Side-chain swaps in a nanobody against a bacterial four helix bundle protein

Our target is a four helix bundle protein from bacteria: MGKQYTDLDVWKNSRSLANKIYEITKGFPKEEIFGLTSQMRRAGVSIPSNIAEGCGRQYSKDAIQFFFVARGSLYELETQLYIASDQGYISIDEITKCLEEVTKCKQLINGFIIYYKSLKARTTNND

Our starting binder is a nanobody, numbered sequentially along its chain: DVQLVESGGGSVQAGGSLRLSCAASGRTDSLDEVAWFRQAPGKEREFVVAILLFADFTSYADSVKGRFTISVDNAKDTVYLQMNSLKPEDTAVYYCAASDKLLMSVNEDAYWGLGTQVTVSS

Predicted starting complex, target first:
């Protein structure tokens, strides 16, 4: 039994999304280096980072807070993708593909939060 | 497929200690969670403790907190339950359960052992 948090689909998919954000932001205008480019990369990296940090927490309520931050960063990134498309920085084809990955990450993060909430509920039901 | 075999049950006086083992075989690297449940005669099976294999998280039932400790030996694919300060109320068949599916109750869609009897006398 050697499962690591790096084996989880929620972590793998959010890591892949972060890498995709780095790829598409390379083509953004240079004036966005400290604007949308920086903000999107930070939000993208925050998602897998907070998932990993939650896995290092001893109590379910502490872990869940990190997963909430990961989900919040995912919504932030989604908004930034729409803004980037509105500015013409990414094509319709590019945002469509990114939003598919965002949708997958939403499903995985929400499922992960539900799972951790169920673990917390078990201790109450046995008393 | 995963198979689980419990051992280490027995009889002990109140205040005593026992260590249960759950040896896993098969696709053990796919497991997300291992848990112990127990069932006393005439009662429903109840949760004792769970450990998440991908995280630093354990969750104990309030009735056993501070007395029971779960641990994992990854080299041997074995999960242990150290039970200290045992009480007559701890008398039950103890079951090891494991799951390879997040979002599932271990009680509904898990691999189960056959159980090991623990008897705590006054």
């Amino acid at each position: 039994m050697g499962k690591q948090y790096t084996d989880l689909d929620v972590w793998k998919n959010s890591r892949s999304l972060a890498n995709k954000i780095y790829e598409i932001t390379k083509g953004f205008p240079k004036e966005e280096i400290f604007g949308l480019t920086s903000q999107m990369r930070r939000a993208g990296v925050s998602i897998p980072s907070n998932i990993a940090e939650g896995c290092g927490r001893q109590y379910s309520k502490d872990a869940i807070q990190f997963f909430f931050v990961a989900r919040g960063s995912l919504y932030e990134l989604e908004t930034q993708l729409y803004i980037a498309s509105d500015q013409g920085y990414i094509s319709i084809d590019e945002i469509t593909k990114c939003l598919e990955e965002v949708t997958k990450c939403k499903q995985l993060i929400n499922g992960f939060i539900i799972y951790y909430k169920s673990l917390k509920a078990r201790t109450t039901n046995n008393d | 497929d995963v198979q689980l075999v419990e051992s280490g049950g027995g009889s002990v006086q109140a205040g005593g200690s026992l260590r249960l083992s759950c040896a896993a075989s098969g696709r053990t690297d796919s497991l997300d969670e291992v848990a112990w449940f127990r069932q006393a005669p005439g009662k429903e099976r109840e949760f004792v403790v769970a450990i998440l294999l991908f995280a630093d998280f354990t969750s104990y039932a309030d009735s056993v907190k501070g007395r029971f400790t779960i641990s994992v030996d990854n080299a041997k694919d074995t999960v242990y339950l150290q039970m200290n300060s045992l009480k007559p109320e701890d008398t039950a068949v103890y079951y090891c359960a494991a799951s390879d599916k997040l979002l599932m109750s271990v009680n509904e869609d898990a691999y189960w052992g056959l159980g090991t009897q623990v008897t705590v006398s006054s």

Every structure and outcome here is a computed prediction, and none has been tested by experiment.

In the first trial, adding D32E, E33R and F54K should make binding much weaker than in the starting design, which is our reference, the best design so far. Originally, binder Asp32 and Glu33 form salt bridges with target Lys3 and Arg122, respectively, while Phe54, in the binder's CDR2 loop, nestles among target Lys3, Gln4, Leu8, Cys55 and Phe112. The variant cannot be placed reliably. Burying a charged lysine in that partly oily pocket is plausibly costly, but we cannot separate the three swaps.

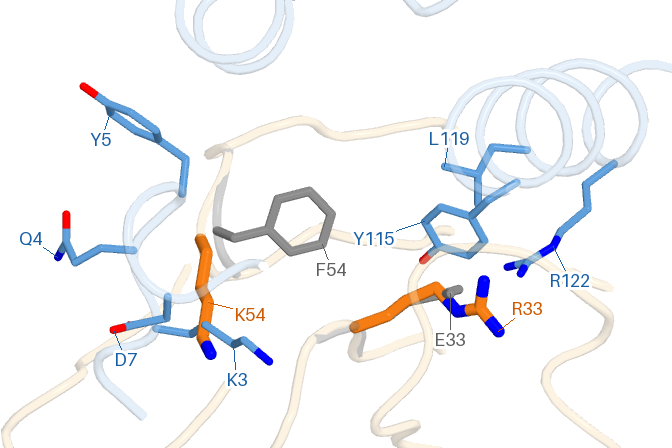
F54K and E33R laid onto the earlier pose near target Lys3, Tyr5, Tyr115 and Arg122, with old side chains gray, new ones orange and target residues blue. These views use one predicted model apiece and draw its polar contacts as dashes; a bond that most other predictions lack is treated as absent in the text.

Next we put D32K, F54S and S59M on the binder, and predicted affinity falls far below the reference. No dependable pose emerges. Lys32 would replace an attraction to target Lys3 with a like charge, and serine is probably too small to fill in for the binder's Phe54 ring. Binder Ser59 only grazes target Leu119 and Thr123, so its part is unclear.

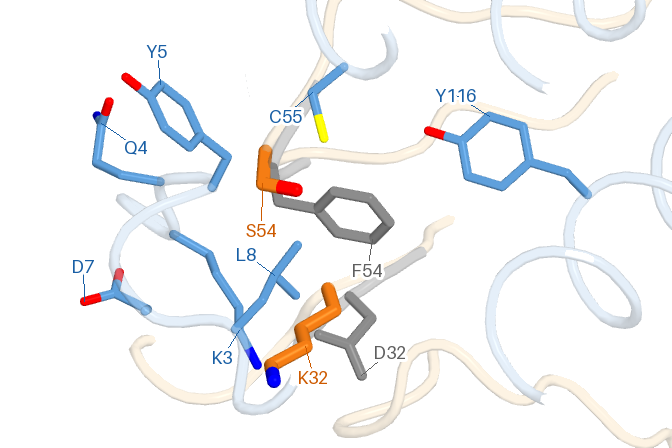
F54S and D32K laid onto the earlier pose near target Lys3, Leu8 and Cys55.

With L53R and V106Q, affinity is estimated to be far lower than that of the reference. Binder Leu53 rests against target Met1, while Val106, in CDR3, has no lasting contact. Both swaps make a hydrophobic side chain polar, and arginine may be a poor partner for methionine, but without a trustworthy pose that remains a guess.

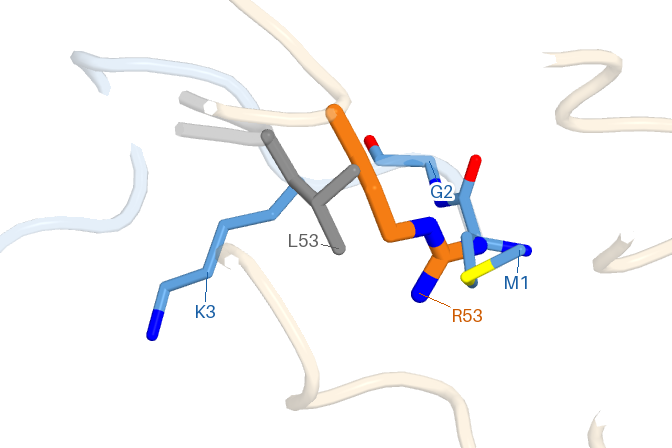
L53R laid onto the earlier pose beside target Met1, Gly2 and Lys3.

The variant with S30D and D32P seemingly has much lower affinity than the reference, as modelled. Both positions lie in CDR1 beside target Lys3, which Ser30 brushes and Asp32 holds in a salt bridge. The variant's placement is uncertain. Proline removes that charge and restricts the backbone, so it may distort the loop.

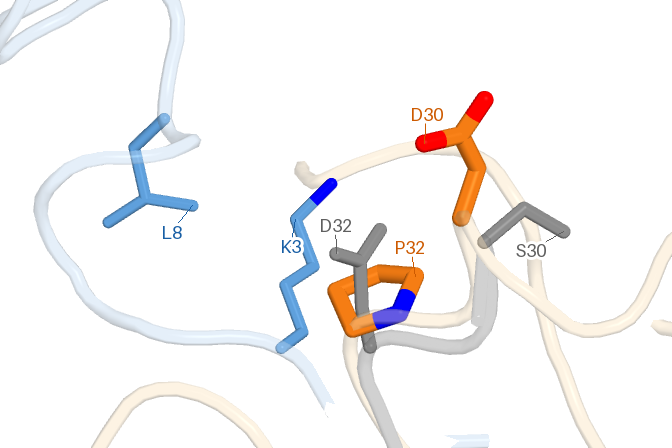
D32P and S30D beside target Lys3 and Leu8.

We set the variant with A55Y and F57L against the reference, and its computed binding is far inferior. In the reference's CDR2, Ala55 sits against target Cys55, and Phe57 lies along target Gln58, Tyr59, Ser60 and Leu119. We get no convincing new pose. Tyrosine may be too bulky for a space that suits a methyl group, though this trial does not isolate it.

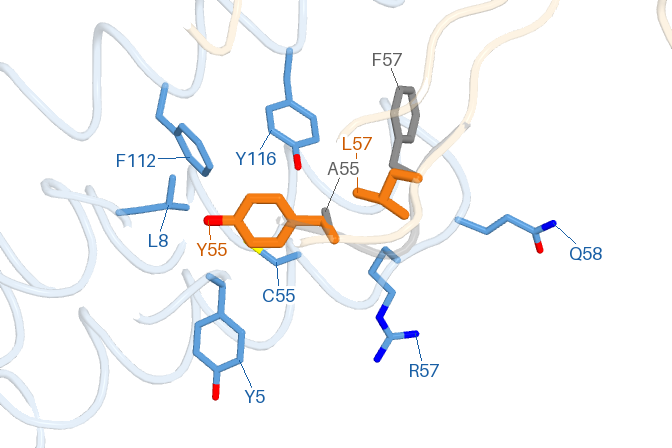
F57L and A55Y laid onto the earlier pose near target Cys55, Gln58 and Tyr116.

Adding F57L and V106I to the binder should make binding tighter. Binder Leu57 keeps hold of target Gln58, Tyr59 and Ser60, and trades Leu119 for Tyr116. Binder Ile106, one carbon larger than valine, reaches target Arg122, and binder Phe54 gains contact with target Tyr115. Snugger packing is a reasonable explanation, and we carry both swaps into the new reference. With leucine tolerated here, Tyr55 looks the likelier culprit in the previous trial.

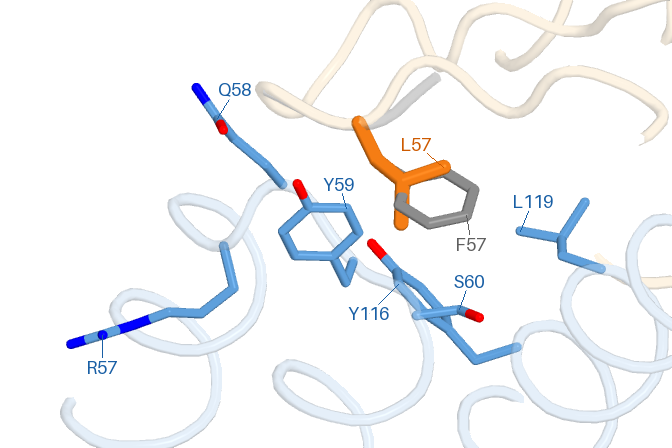
F57L among target Gln58, Tyr59, Ser60, Tyr116 and Leu119.

We put A55G and L57F on the binder, and predicted affinity drops sharply relative to the reference. Binder Gly55 hardly reaches target Cys55. The restored Phe57 exchanges target Gln58 for Leu119, and binder Phe54 loses target Tyr115. Since phenylalanine serves at position 57 in the starting design, suspicion leans toward glycine, which removes a methyl group and may loosen the loop.

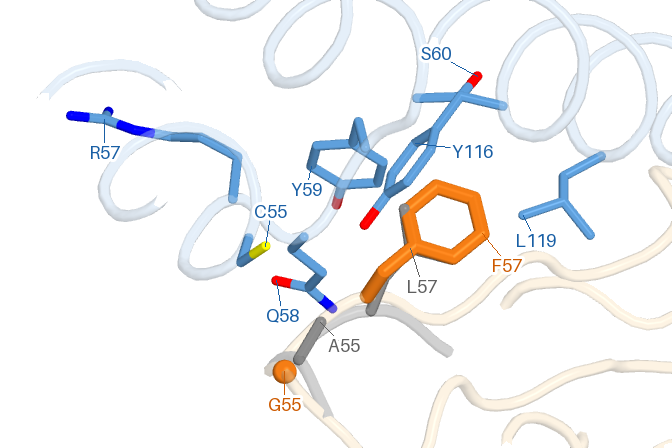
L57F and A55G near target Cys55, Gln58, Tyr116 and Leu119.

With E33Q and D56E, affinity is estimated to be lower than that of the reference. Binder Gln33 still hydrogen-bonds to target Tyr115 but, being neutral, gives up the salt bridge to Arg122. Binder Glu56 preserves the backbone hydrogen bond to target Cys55 and the contact with Gly56. Nearby, however, binder Phe54 slips from target Cys55 and Tyr116, and binder Leu57 from target Gln58. Either the missing charge or a shifted CDR2 could be responsible.

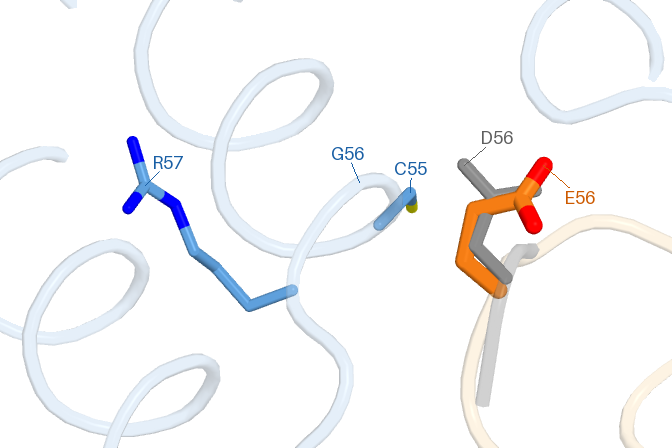
D56E beside target Cys55, Gly56 and Arg57.

The variant with L31D and F54I seemingly has a far lower computed affinity than the reference. Binder Leu31 ordinarily leans on target Met1, and binder Phe54 meets a cluster including target Leu8, Phe112, Tyr115 and Tyr116. The variant finds no reliable pose. Isoleucine is hydrophobic, but its branched shape may not replace a flat ring, and aspartate would bring a charge beside the methionine.

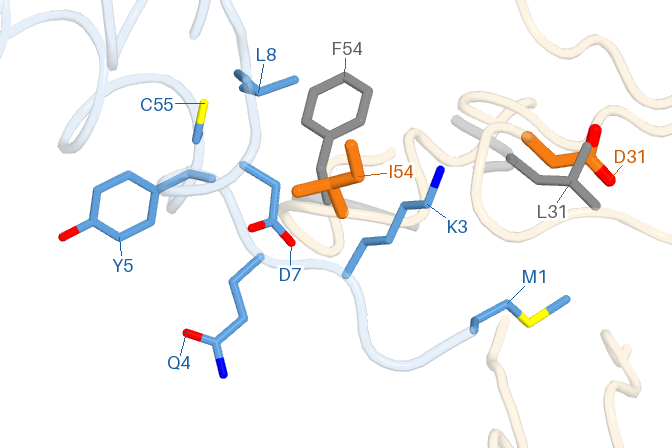
F54I and L31D near target Met1, Lys3, Leu8 and Cys55.

We compare the variant with D29E and A55L to the reference, and its predicted binding is greatly inferior. Binder Asp29 only skims target Met1, Gly2 and Lys3, whereas binder Ala55 sits directly against target Cys55. The new pose is too uncertain to read. Still, tyrosine, glycine and leucine at binder position 55 all accompany large losses, which suggests a space sized for alanine.

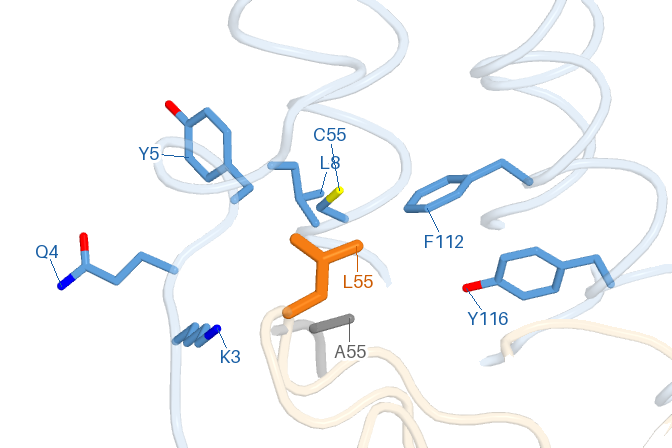
A55L near target Tyr5, Leu8, Cys55 and Phe112.

Adding D29A and E33R should make binding tighter. CDR1 now engages the target's N-terminal stretch through backbone hydrogen bonds, from binder Ala29 and Leu31 to target Lys3 and from binder Thr28 to target Gly2. Binder Arg33 lies against target Tyr115 and Leu119, giving up glutamate's hydrogen bond and salt bridge, and binder Asp32 loses its bridge to target Lys3. The backbone pairing may outweigh those losses, though neither swap can claim the credit alone. Both enter the reference.

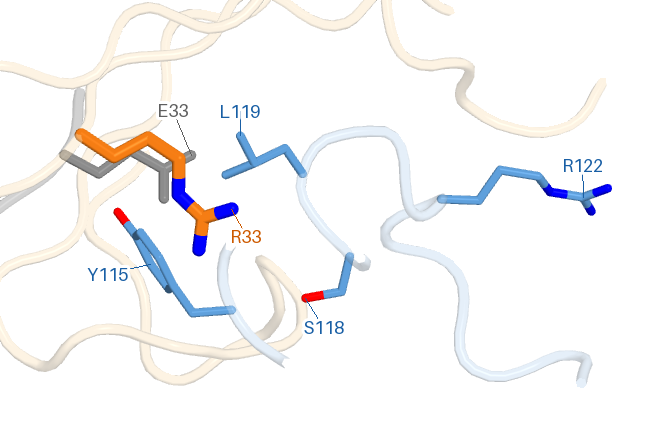
E33R beside target Tyr115, Ser118, Leu119 and Arg122.

We put L102I and I106L on the binder, and modelled affinity decreases relative to the reference. These CDR3 swaps only move a side chain's branch point. Ile102 keeps target Leu8 and Tyr115 and adds Phe112, while position 106 has no persistent contact before or after. Binder Arg33 loses target Leu119, but the contacts do not clearly explain the decline.

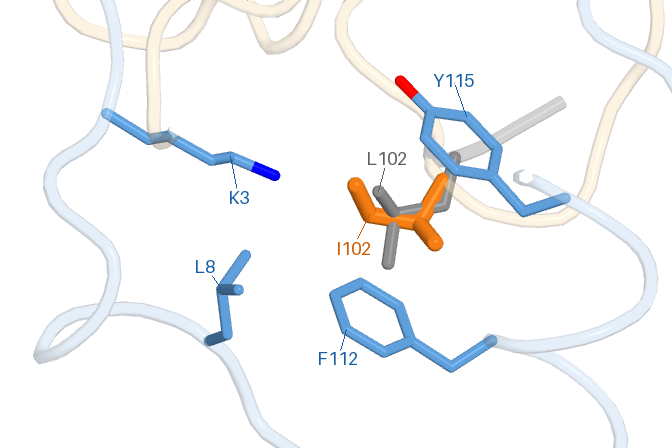
L102I among target Lys3, Leu8, Phe112 and Tyr115.

With D32W, R33E and L57H, affinity is estimated to be higher than that of the reference. Binder Asp32, by now hydrogen-bonded to target Tyr115, gives way to a tryptophan whose broad ring covers target Lys3, Asp7 and Leu8. Binder Glu33 recovers its hydrogen bond to target Tyr115 and its salt bridge to Arg122. Binder His57 stays against target Tyr59 and Ser60 and hydrogen-bonds to the Gln58 backbone, which leucine's side chain cannot do. Elsewhere, binder Phe54 regains a backbone bond to target Tyr5, while binder Ala29 loses its own to target Lys3. Any of the three swaps may contribute, and all go forward.

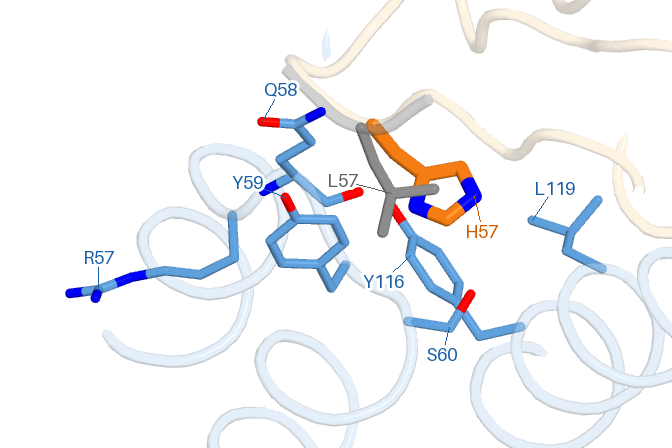
L57H beside target Gln58, Tyr59, Ser60 and Tyr116.

The variant with A29D and H57F seemingly has about the same predicted affinity as the reference. Either residue at binder position 29 merely brushes target Gly2 and Lys3. Binder Phe57 loses histidine's hydrogen bond but lies along target Gln58, Tyr59, Ser60 and Leu119, and binder Ser59 gains a hydrogen bond to the target's Leu119 backbone. These exchanges may balance out, and we keep the reference unchanged.

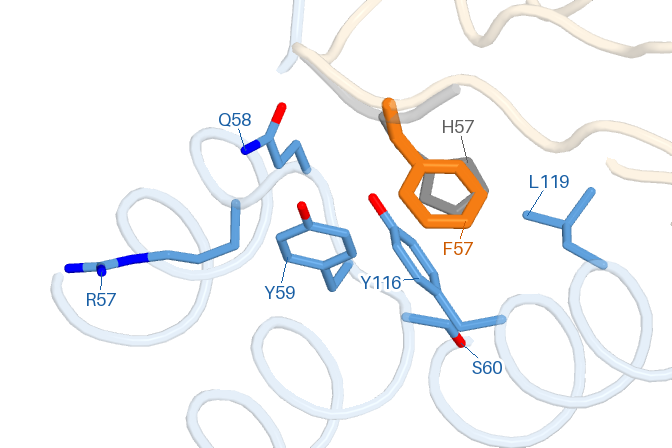
H57F among target Gln58, Tyr59, Ser60 and Leu119.

We set the variant with L53P, D56S and T58R against the reference, and its computed binding is inferior. In CDR2, Pro53 still touches target Gly2, Ser56 retains the backbone bond to target Cys55, and Arg58 turns a faint contact with target Gln58 into a backbone bond. The cost may lie elsewhere: binder Phe54 loses its bond to target Tyr5, and binder His57 and Leu103 part from target Tyr59 and Phe112, respectively. Perhaps the altered loop seats the whole binder less well.

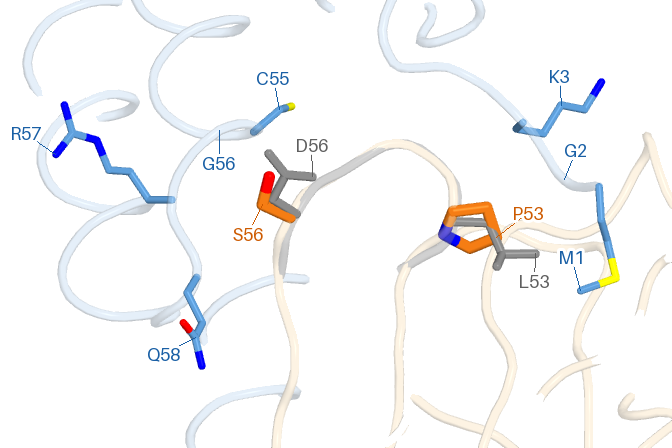
D56S and L53P near target Gly2, Cys55, Gly56 and Gln58.

Adding W32D and L52Y should make binding much weaker. The first removes the binder's ring from target Lys3, Asp7 and Leu8. The second enlarges a CDR2 leucine tucked against Tyr115, Tyr116 and Leu119 on a target helix. No reliable pose results. Earlier references manage with Asp32, so crowding by Tyr52 is a plausible cause, compounded perhaps by the missing tryptophan.

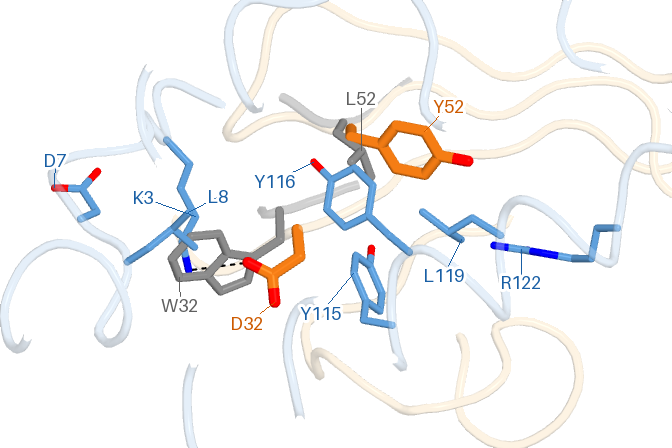
L52Y and W32D near target Lys3, Leu8, Tyr115, Tyr116 and Leu119.

We put F54I and T58N on the binder, and predicted affinity falls steeply relative to the reference. Binder Ile54 touches target Lys3, Gln4, Leu8 and Phe112, but lacks phenylalanine's contacts with Tyr5, Cys55 and Tyr115 and its backbone bonds to Lys3 and Tyr5. Binder Asp56 also lets go of target Cys55 and Gly56. Binder position 58 goes only from a marginal contact to no steady one, so losing the ring seems the likelier cause.

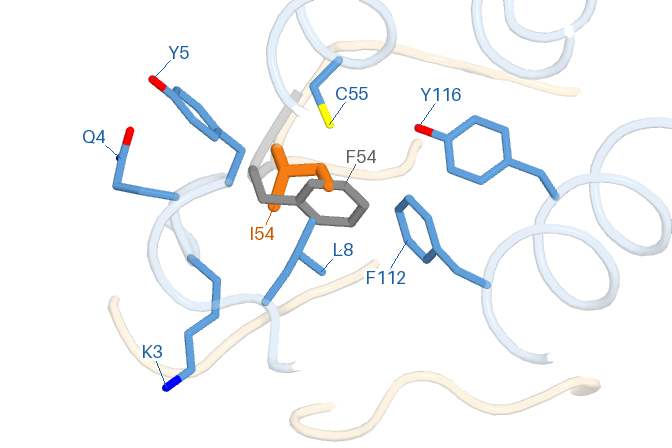
F54I among target Lys3, Tyr5, Leu8, Cys55 and Phe112.

With S30T and L31F, affinity is estimated to be far lower than that of the reference. Binder Thr30 settles against target Met1 and Lys3, where serine only grazes Lys3. Binder Phe31 keeps the backbone bond to target Lys3 and adds both a backbone bond and packing with Met1. Meanwhile, binder Thr28 releases target Met1 and Gly2, and binder Phe54 no longer rests against target Tyr5. This rearrangement may be unfavorable, but the contacts do not account for so large a drop.

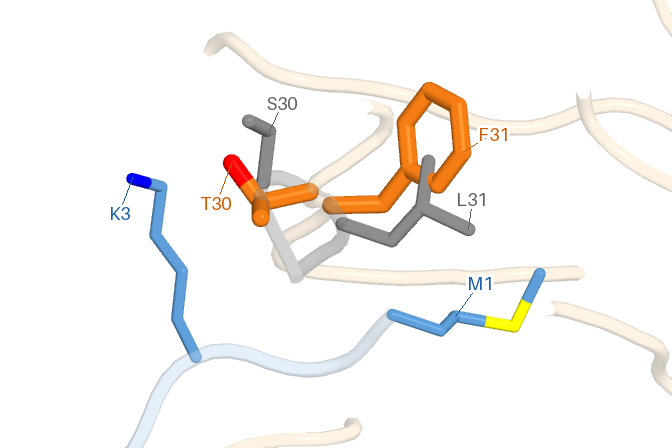
L31F and S30T beside target Met1 and Lys3.

The best design overall is therefore the one from the trial with D32W, R33E and L57H. It differs from the start by D29A, D32W, F57H and V106I, has a confidently modelled interface, and is predicted to bind far better than the starting nanobody.

Here is its sequence: DVQLVESGGGSVQAGGSLRLSCAASGRTASLWEVAWFRQAPGKEREFVVAILLFADHTSYADSVKGRFTISVDNAKDTVYLQMNSLKPEDTAVYYCAASDKLLMSINEDAYWGLGTQVTVSS

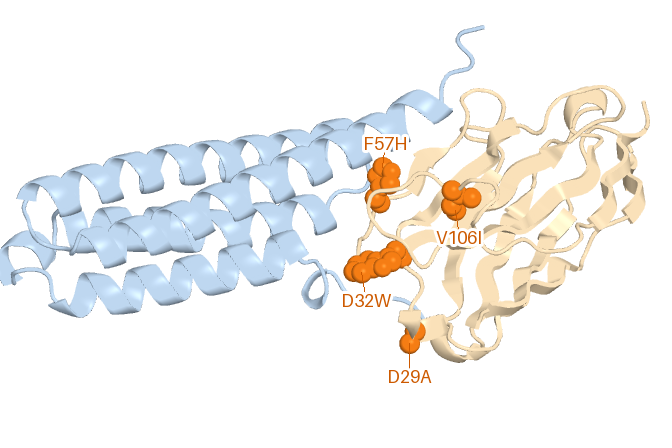
The whole final complex, with the target pale blue, the binder pale orange and the side chains that differ from the start as orange spheres.

So what does this target want from a binder? The predictions favor a closely fitted CDR2. Binder Phe54 supplies an aromatic ring between the target's N-terminal stretch and its Cys55, Phe112 and Tyr115. Around it, the binder does best with a small Ala55, an aliphatic Leu52 against the target helix, and Asp56 bonding through its backbone to target Cys55. Binder position 57 is more forgiving, with histidine, leucine and phenylalanine all serving.

In CDR1, the predictions favor backbone pairing with target Gly2 and Lys3, a broad ring at binder position 32, and a glutamate at 33 facing target Tyr115 and Arg122, although arginine also serves there alongside Ala29. In CDR3, Leu102 and Leu103 add hydrophobic cover around target Tyr115, whereas Ile106 ends without a steady contact.

Because the swaps always come in groups, our warnings about single positions are inferences. The predictions argue most consistently against replacing the binder's Phe54 or resizing its Ala55, and more tentatively against aromatic bulk at binder positions 31 and 52 or proline at 32 and 53. They favor keeping CDR2 seated, since a new local contact can come with a weaker predicted interface overall.